Fitting a nanobody to the helical face of a PIN domain

A protein surface that mixes oily side chains with charged ones poses an awkward chemical problem. A binder gains from shielding the oily parts from water, but pays for every polar group it buries without a partner. The target here, a PIN domain-containing protein from Thermodesulfobacteriota, offers such a surface, built mostly from helices. None of these binders has been made or tested, and all structures and binding effects are computed predictions.

The target sequence is: MSDSRVFVDTNIFLYAALEDDFQQGKRAGAVNLLKGITDKLVYVNTQVLHEFYSIMLRHGASDEAIHDRLNAIIGETKVSVITVKTVKRCWDIRMKYRYNYWDCLILASALEHDCGILYTEDLQNGQIIEKTLKIVNPFVS

The starting binder, a nanobody of 115 residues, is: EVQLVESGGGLVQTGDSLRLSCAASGSGVNPFIMAWFRQAPGKQRELVARVTSGGPPEYADFAKVRFTISRDTAKQTVYLQMSSLRPEDTAVYYCAVSQFFTEYWGQGTQVTVSS

Co-folded model of the target and the binder:
Amino acid sequence: MSDSRVFVDTNIFLYAALEDDFQQGKRAGAVNLLKGITDKLVYVNTQVLHEFYSIMLRHGASDEAIHDRLNAIIGETKVSVITVKTVKRCWDIRMKYRYNYWDCLILASALEHDCGILYTEDLQNGQIIEKTLKIVNPFVS
Amino acid sequence: EVQLVESGGGLVQTGDSLRLSCAASGSGVNPFIMAWFRQAPGKQRELVARVTSGGPPEYADFAKVRFTISRDTAKQTVYLQMSSLRPEDTAVYYCAVSQFFTEYWGQGTQVTVSS
């Protein structure tokens, strides 16, 4: 069932994990979202893992703290691997929708696993992609 | 939302064994960390043991020899086997789990060890 599968973008996990000033007010929203989707099959892809590591390093987190957080994400989600097939689907999405390339790669992964919802801050809230994938920004009304 | 149900506490004598259990329930429950804490009267809550998915158990120094933590992933249940119990083990024992960076706590189960 596509509504039972959701994809969570990198910033949701970052807001839940970081305490710095730029995410005040969004941490509570990210935590509430993550609590609210425990009854779903939660997907991420390997891009989410890479982005999480890189951004946490920029915020001064130790490698050990990052590993603990990522091991939790890996153990608690379904991690999609980006293959050449995924990349080529990303190209098709890029040509059709003209979104930022990295957003297209997230969309390709979510569509590949038949996710019904993508939780992200970066795309138009409420938009339906390929008639099956709804974009939800958890930080807007 | 994750809900925790502890059981197995009670009154026992010095030298006895006791097995605590804690079942995590709720839609989609899949905690990465499951742990036992305890709090004796007038004391701060302290870690007894914890276990992650796939990792080795970690124990407080007082628990290393006498206590064993284990988990049943299929039942999402964590156990604490306590052996050679002493009066100083008297405390409320709390189950704790972590999922998606959020901690959940049980209501606690009383363990009382008499002379």
């Amino acid at each position: 069932m596509s509504d039972s599968r959701v994809f969570v973008d990198t910033n949701i996990f970052l807001y839940a994990a970081l305490e710095d000033d730029f995410q005040q007010g969004k941490r509570a929203g990210a935590v509430n979202l993550l609590k609210g989707i425990t009854d779903k099959l939660v997907y991420v892809n390997t891009q989410v893992l890479h982005e999480f590591y890189s951004i946490m390093l920029r915020h001064g987190a130790s490698d050990e703290a990052i590993h603990d957080r990522l091991n939790a994400i890996i153990g608690e989600t379904k991690v999609s691997v980006i293959t050449v097939k995924t990349v080529k689907r990303c190209w098709d999405i890029r040509m059709k929708y003209r979104y930022n390339y990295w957003d297209c790669l997230i969309l390709a992964s979510a569509l590949e696993h038949d996710c019904g919802i993508l939780y992200t801050e970066d795309l138009q809230n409420g938009q339906i992609i390929e008639k099956t994938l709804k974009i939800v920004n958890p930080f807007v009304s | 939302e994750v809900q925790l149900v502890e059981s197995g506490g009670g009154l026992v004598q010095t030298g006895d064994s006791l097995r605590l259990s804690c079942a995590a329930s709720g839609s989609g429950v899949n905690p990465f960390i499951m742990a036992w804490f305890r709090q004796a009267p007038g004391k701060q809550r302290e870690l007894v043991a914890r276990v992650t998915s796939g990792g080795p158990p970690e124990y407080a120094d007082f628990a290393k020899v006498r206590f064993t933590i284990s988990r049943d992933t299929a039942k999402q249940t964590v156990y604490l086997q306590m052996s050679s119990l002493r009066p100083e083990d008297t405390a409320v024992y709390y189950c704790a789990v972590s999922q998606f960076f959020t901690e959940y706590w049980g209501q606690g189960t009383q363990v009382t060890v008499s002379s």

Numbering runs sequentially along each chain, with no antibody scheme. At the start, the binder's CDR3 loop sets F100 against target L34, T38, V42, E76 and T77, with a backbone hydrogen bond to E76. Binder F101 meets target A16, A17, R69 and I73, and binder T102 rests on target K35. From the CDR1 loop, F32 covers target N71, A72 and E76, while binder S27 and N30 hydrogen-bond to the target backbone at D39 and G75, respectively. Each round mutates the running best, the strongest predicted binder so far.

Round 1 changes T to Q at position 102. Compared with the starting design, this binder shows a predicted gain in affinity. Glutamine keeps the contact with target K35 and adds V31, probably through its longer reach, while binder F101 picks up target F52. The mutation is carried forward.

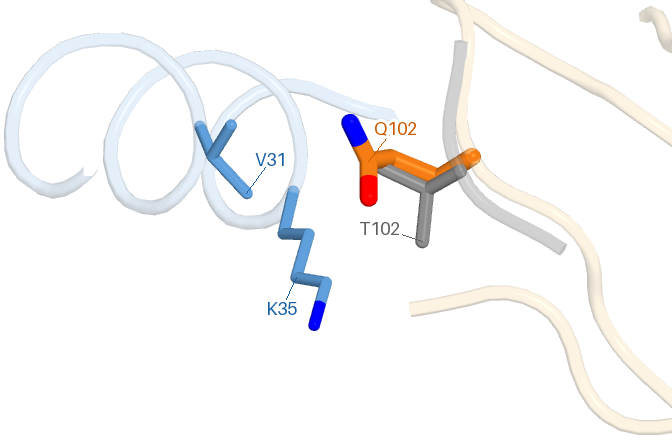
T to Q at position 102, with the old side chain gray, the new one orange, and target V31 and K35 blue. The close-ups each come from a single predicted structure, whose polar contacts are dashed; the text follows the consensus of the predictions, so the two can differ.

Round 2 changes F to Y at position 100. Predicted affinity falls far below the running best. Phenylalanine lay against target L34, V42 and their neighbors, but with tyrosine the binder has no reliable modelled placement. The added hydroxyl may lack room or a partner in this arrangement. F100 stays.

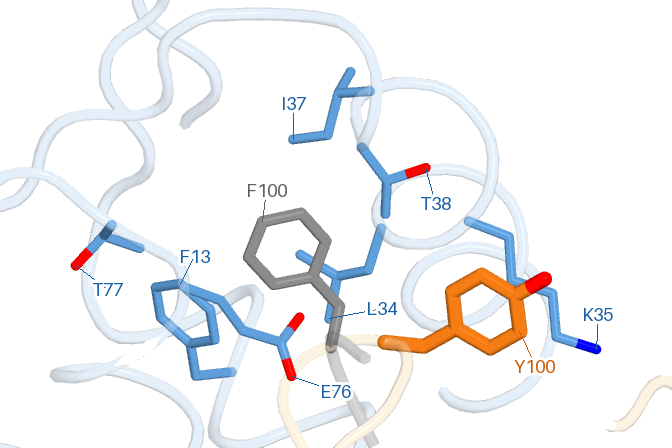
F to Y at position 100, near target L34, T38 and E76.

Round 3, S to R at position 53 in CDR2, seems to hurt predicted binding. Serine had no lasting contact with the target, and the arginine variant cannot be placed with confidence, so contacts do not explain the loss. Serine remains.

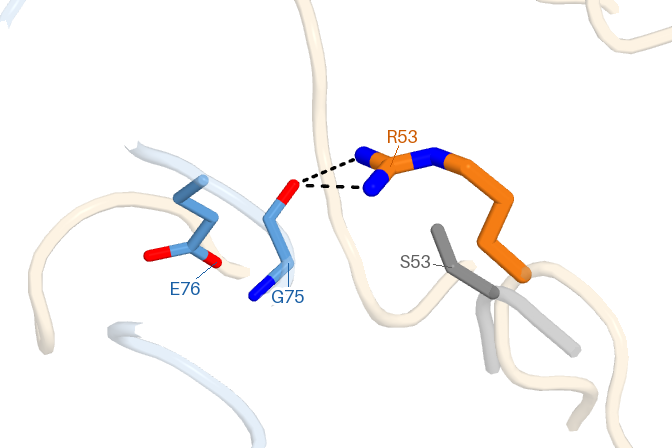
S to R at position 53, near target G75 and E76.

Round 4 changes S to P at position 98. Against the running best, this binder shows a large predicted loss of affinity. Serine only grazed target E76, yet proline leaves the docking uncertain. Its rigid backbone may distort CDR3, and it is dropped.

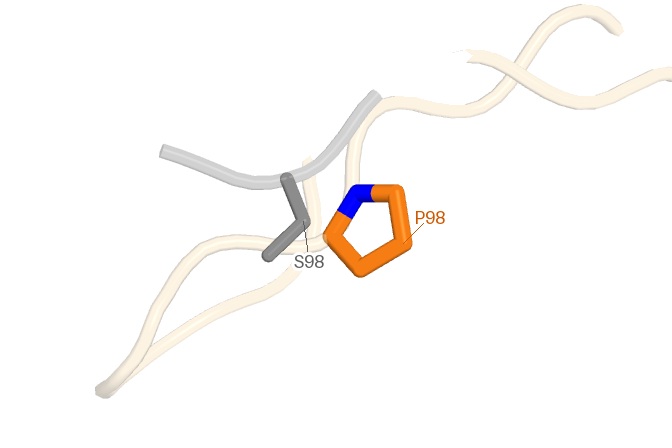
S to P at position 98, overlaid on the earlier pose, with no target residue close enough to draw.

Round 5 changes F to T at position 100. Computed affinity is greatly diminished, and no convincing complex emerges. Threonine is probably too small to replace the ring against target L34, T38 and V42. The running best stands.

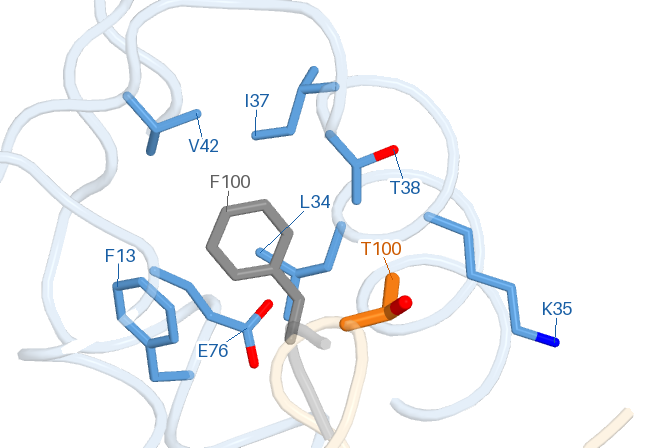
F to T at position 100, near target L34, T38 and V42.

Round 6, Q to F at position 102, looks very damaging to predicted binding. Glutamine lay along target V31 and K35, whereas the variant has no dependable fit. A rigid ring may not go where a flexible polar chain can, and Q102 is kept.

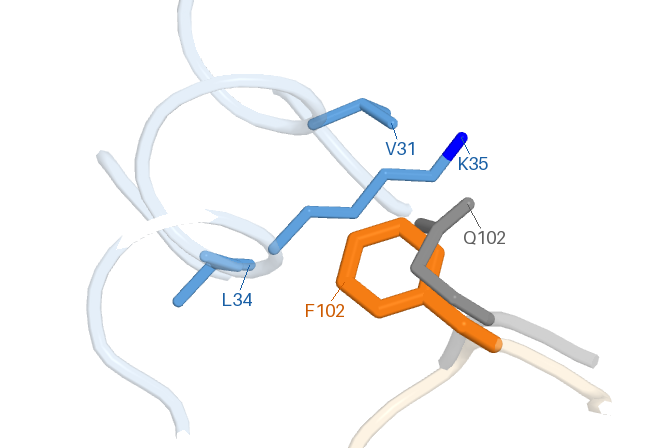
Q to F at position 102, near target V31, L34 and K35.

Round 7 changes F to D at position 100. Relative to the running best, the binder is predicted to lose much of its affinity, and its placement is unresolved. Aspartate removes the ring and would bring a charge toward target L34 and V42, near the already negative E76, which likely makes it costly. It is discarded.

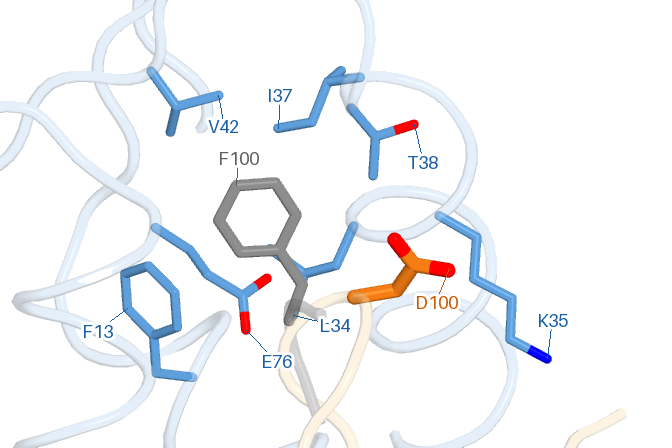
F to D at position 100, near target L34, V42 and E76.

Round 8 combines S to T at position 98, F to Y at position 100 and Q to G at position 102. Predicted affinity improves greatly over the running best, and the binder shifts on the target. Position 98 trades a faint touch on target E76 for packing against R69. Binder Y100 loses target V42, gains F13 and I73, keeps its backbone bond to E76 and adds a hydrogen bond to the backbone of L34. Binder G102 gives up target V31 and K35 and just brushes R69.

Elsewhere, binder I33 meets target D68, and binder R50 forms a salt bridge with it. Binder F32 gains target G75 but loses its backbone bond to E76, while binder Q99 leaves target E76 and binder F101 leaves target F13. Tyrosine alone fared badly in round 2, so its new neighbors may let the loop settle where the hydroxyl finds a partner. No single mutation can take the credit, and all three go forward.

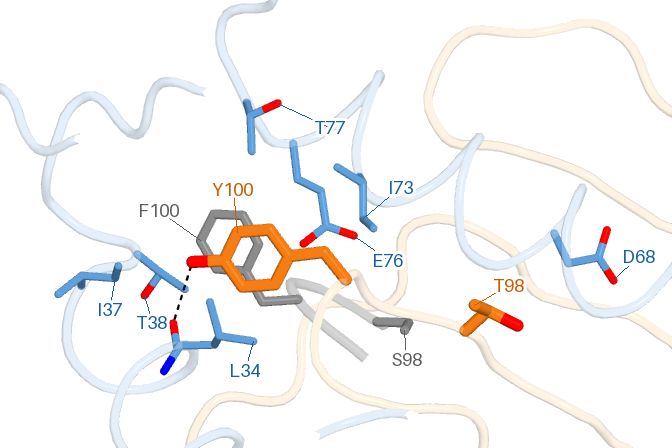
F to Y at position 100 and S to T at position 98, near target L34, D68, I73 and E76.

Round 9 combines F to L at position 32, R to F at position 50 and Y to F at position 100. The set seems to hurt predicted binding badly and yields no trustworthy complex. It removes the ring on target N71 and A72, the charge paired with D68 and the hydroxyl near L34. These effects cannot be separated, and none of the mutations is kept.

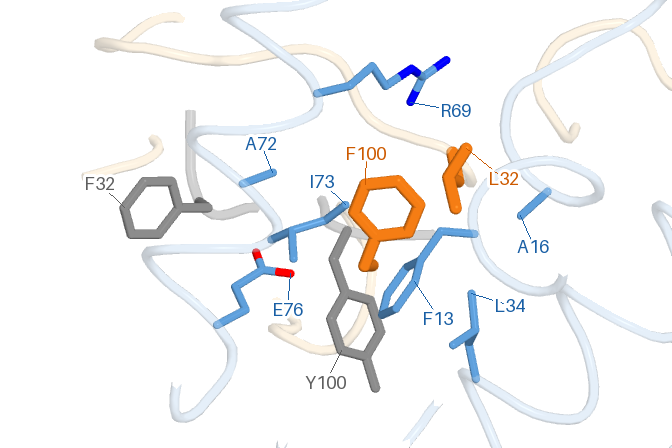
Y to F at position 100 and F to L at position 32, near target F13, L34, A72 and E76.

Round 10 changes F to K at position 32. Compared with the running best, the binder shows a steep drop in predicted affinity. Lysine holds target G75 and E76 but lets go of N71 and A72. Binder I33 picks those up, yet this apparently cannot replace a flat ring lying on the helix. F32 stays.

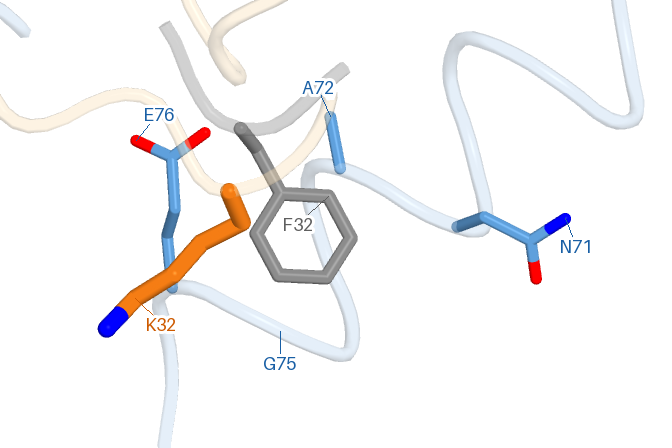
F to K at position 32, near target N71, A72, G75 and E76.

Round 11 again changes S to R at position 53. Modelled affinity improves over the running best. Where serine had no stable partner, arginine forms a salt bridge with target E76. The same mutation hurt in round 3, so the intervening shift may have put the charges within reach. R53 is adopted.

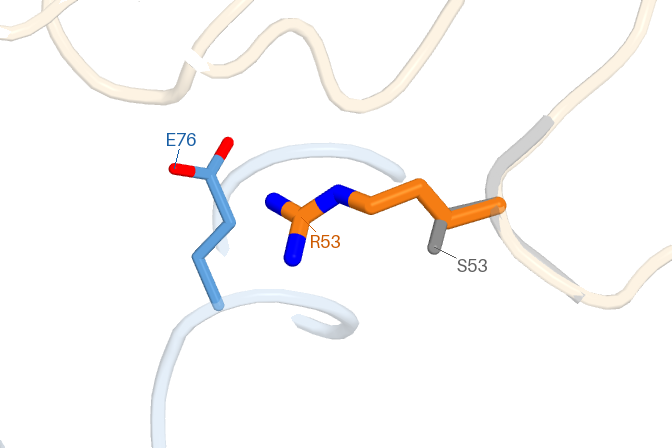
S to R at position 53, near target E76.

Round 12 combines S to V at position 27, I to G at position 33 and Y to N at position 100. Predicted binding appears to suffer heavily, with no clear docking. Beforehand, binder S27 made a backbone hydrogen bond to target K35, and binder I33 leaned on target D68. Losing the tyrosine ring against target F13, L34 and I73 is a plausible cause, though it is not isolated. The set is rejected.

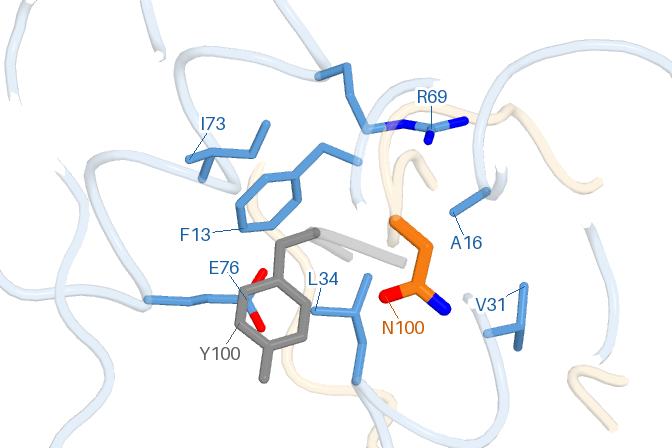
Y to N at position 100, overlaid on the earlier pose, near target F13, L34 and I73.

Round 13 changes F to Y at position 32. Next to the running best, this binder shows essentially no change in predicted affinity. Both rings cover target N71, A72, G75 and E76, suggesting that the hydroxyl adds little, and binder S27 loses its bond to target K35. F32 is retained.

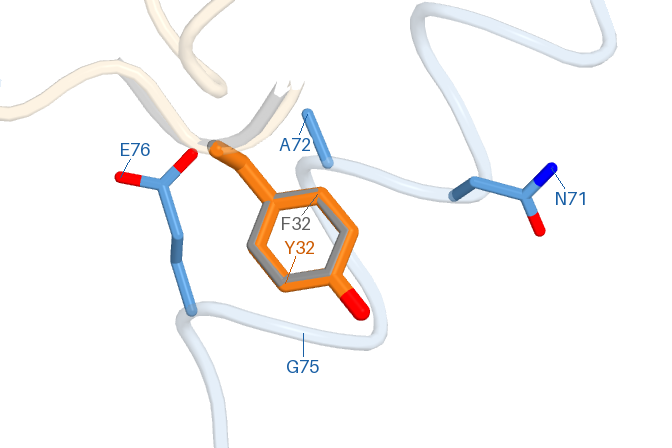
F to Y at position 32, near target N71, A72, G75 and E76.

Round 14 changes F to Y at position 101. Expected affinity is diminished versus the running best. Phenylalanine by now lies on target V31, L34 and K35, and tyrosine loses V31. Binder Y100 gains target A72, but the links from binder S27 to target K35 and binder T98 to target R69 disappear. A hydroxyl may suit this greasy patch poorly, and F101 stays.

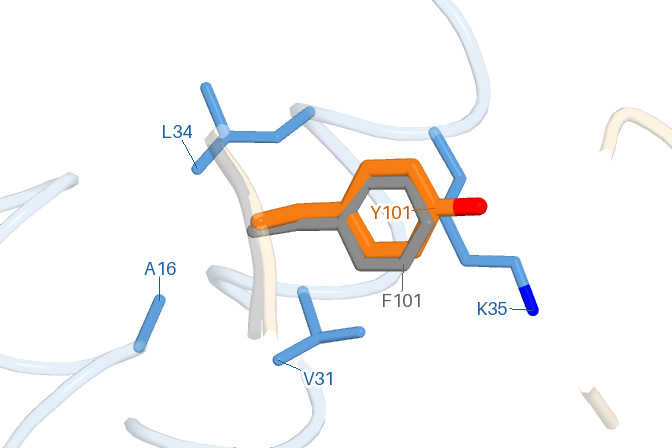
F to Y at position 101, near target A16, V31, L34 and K35.

Round 15, G to M at position 102, seems to weaken predicted binding severely. Glycine scarcely reached target R69, and methionine leaves the binder without a reliable position. The shifted loop may need glycine's small size or backbone freedom. G102 remains.

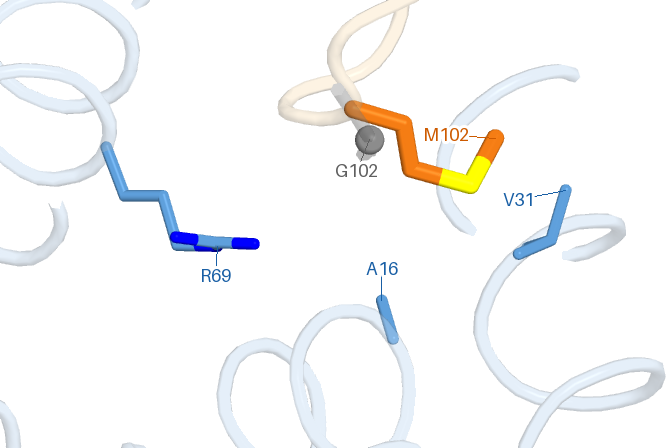
G to M at position 102, near target A16, V31 and R69.

Round 16 changes I to T at position 33. In comparison to the running best, the binder gains predicted affinity. Threonine only skims target D68, where isoleucine packed, and binder T98 now presses against D68 and hydrogen-bonds to it. Binder R50 loses its salt bridge to that residue, and binder S27 its bond to target K35. The smaller side chain may make room for a better polar fit. T33 is carried forward.

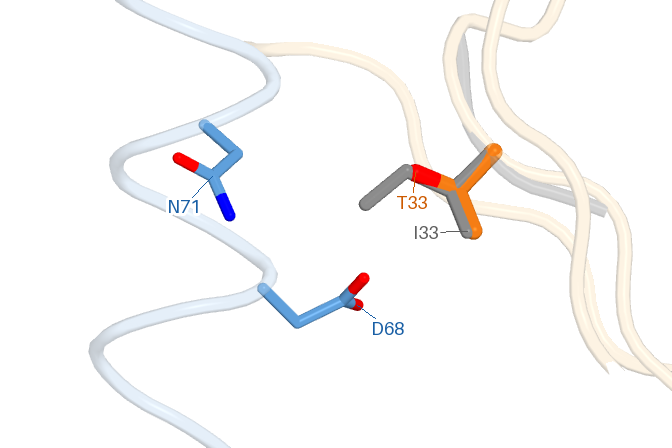
I to T at position 33, near target D68 and N71.

Round 17 changes R to Y at position 50. Computed affinity is sharply reduced from the running best. Neither residue holds a consistent contact with the target, so the contacts leave this unexplained. R50 stays.

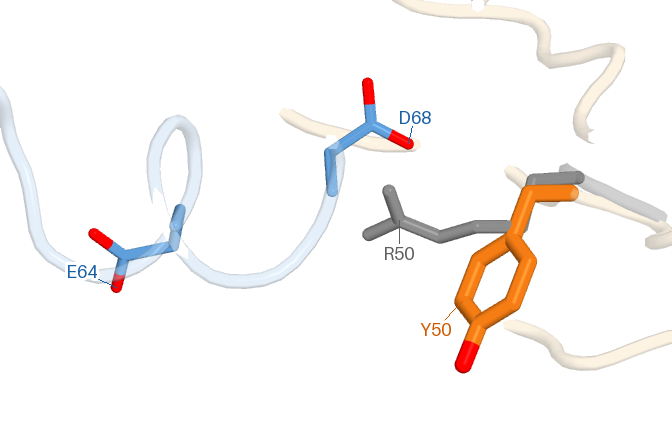
R to Y at position 50, near target E64 and D68.

The overall best is the design from round 16, carrying T33, R53, T98, Y100 and G102. It is predicted to bind far better than the start, and its interface is modelled with confidence.

Its sequence is: EVQLVESGGGLVQTGDSLRLSCAASGSGVNPFTMAWFRQAPGKQRELVARVTRGGPPEYADFAKVRFTISRDTAKQTVYLQMSSLRPEDTAVYYCAVTQYFGEYWGQGTQVTVSS

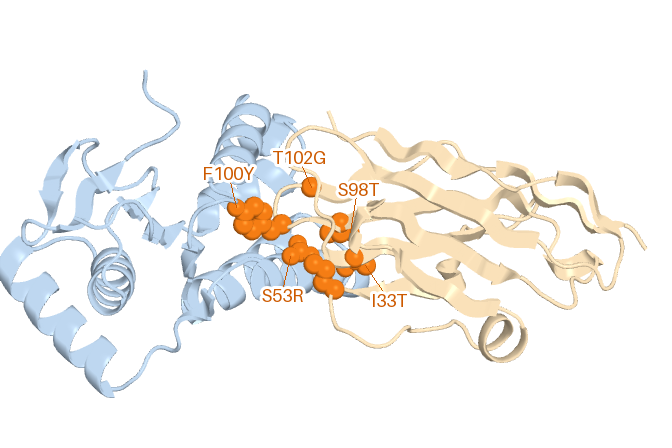
The final complex, with the target pale blue, the binder pale orange and side chains that differ from the start as orange spheres.

The predictions favor an aromatic core at binder positions 32, 100 and 101. Position 32 takes phenylalanine or tyrosine against the target helix from N71 to E76, and position 101 prefers phenylalanine on target V31, L34 and K35. Position 100 wants a ring among target F13, L34 and I73. Tyrosine there adds a hydrogen bond to the target backbone, but is favored only in the company of binder T98 and G102.

Around that core, the predictions favor partners for the target's acids in the shifted pose: binder R53 for target E76, and binder T98 for target D68, with the smaller threonine at binder position 33. Binder E103 remains near target D68, a possible repulsion that no round examines. The predictions argue against small or charged replacements for the rings at binder positions 32 and 100, proline at 98, bulky hydrophobic residues at 102 and tyrosine in place of R50.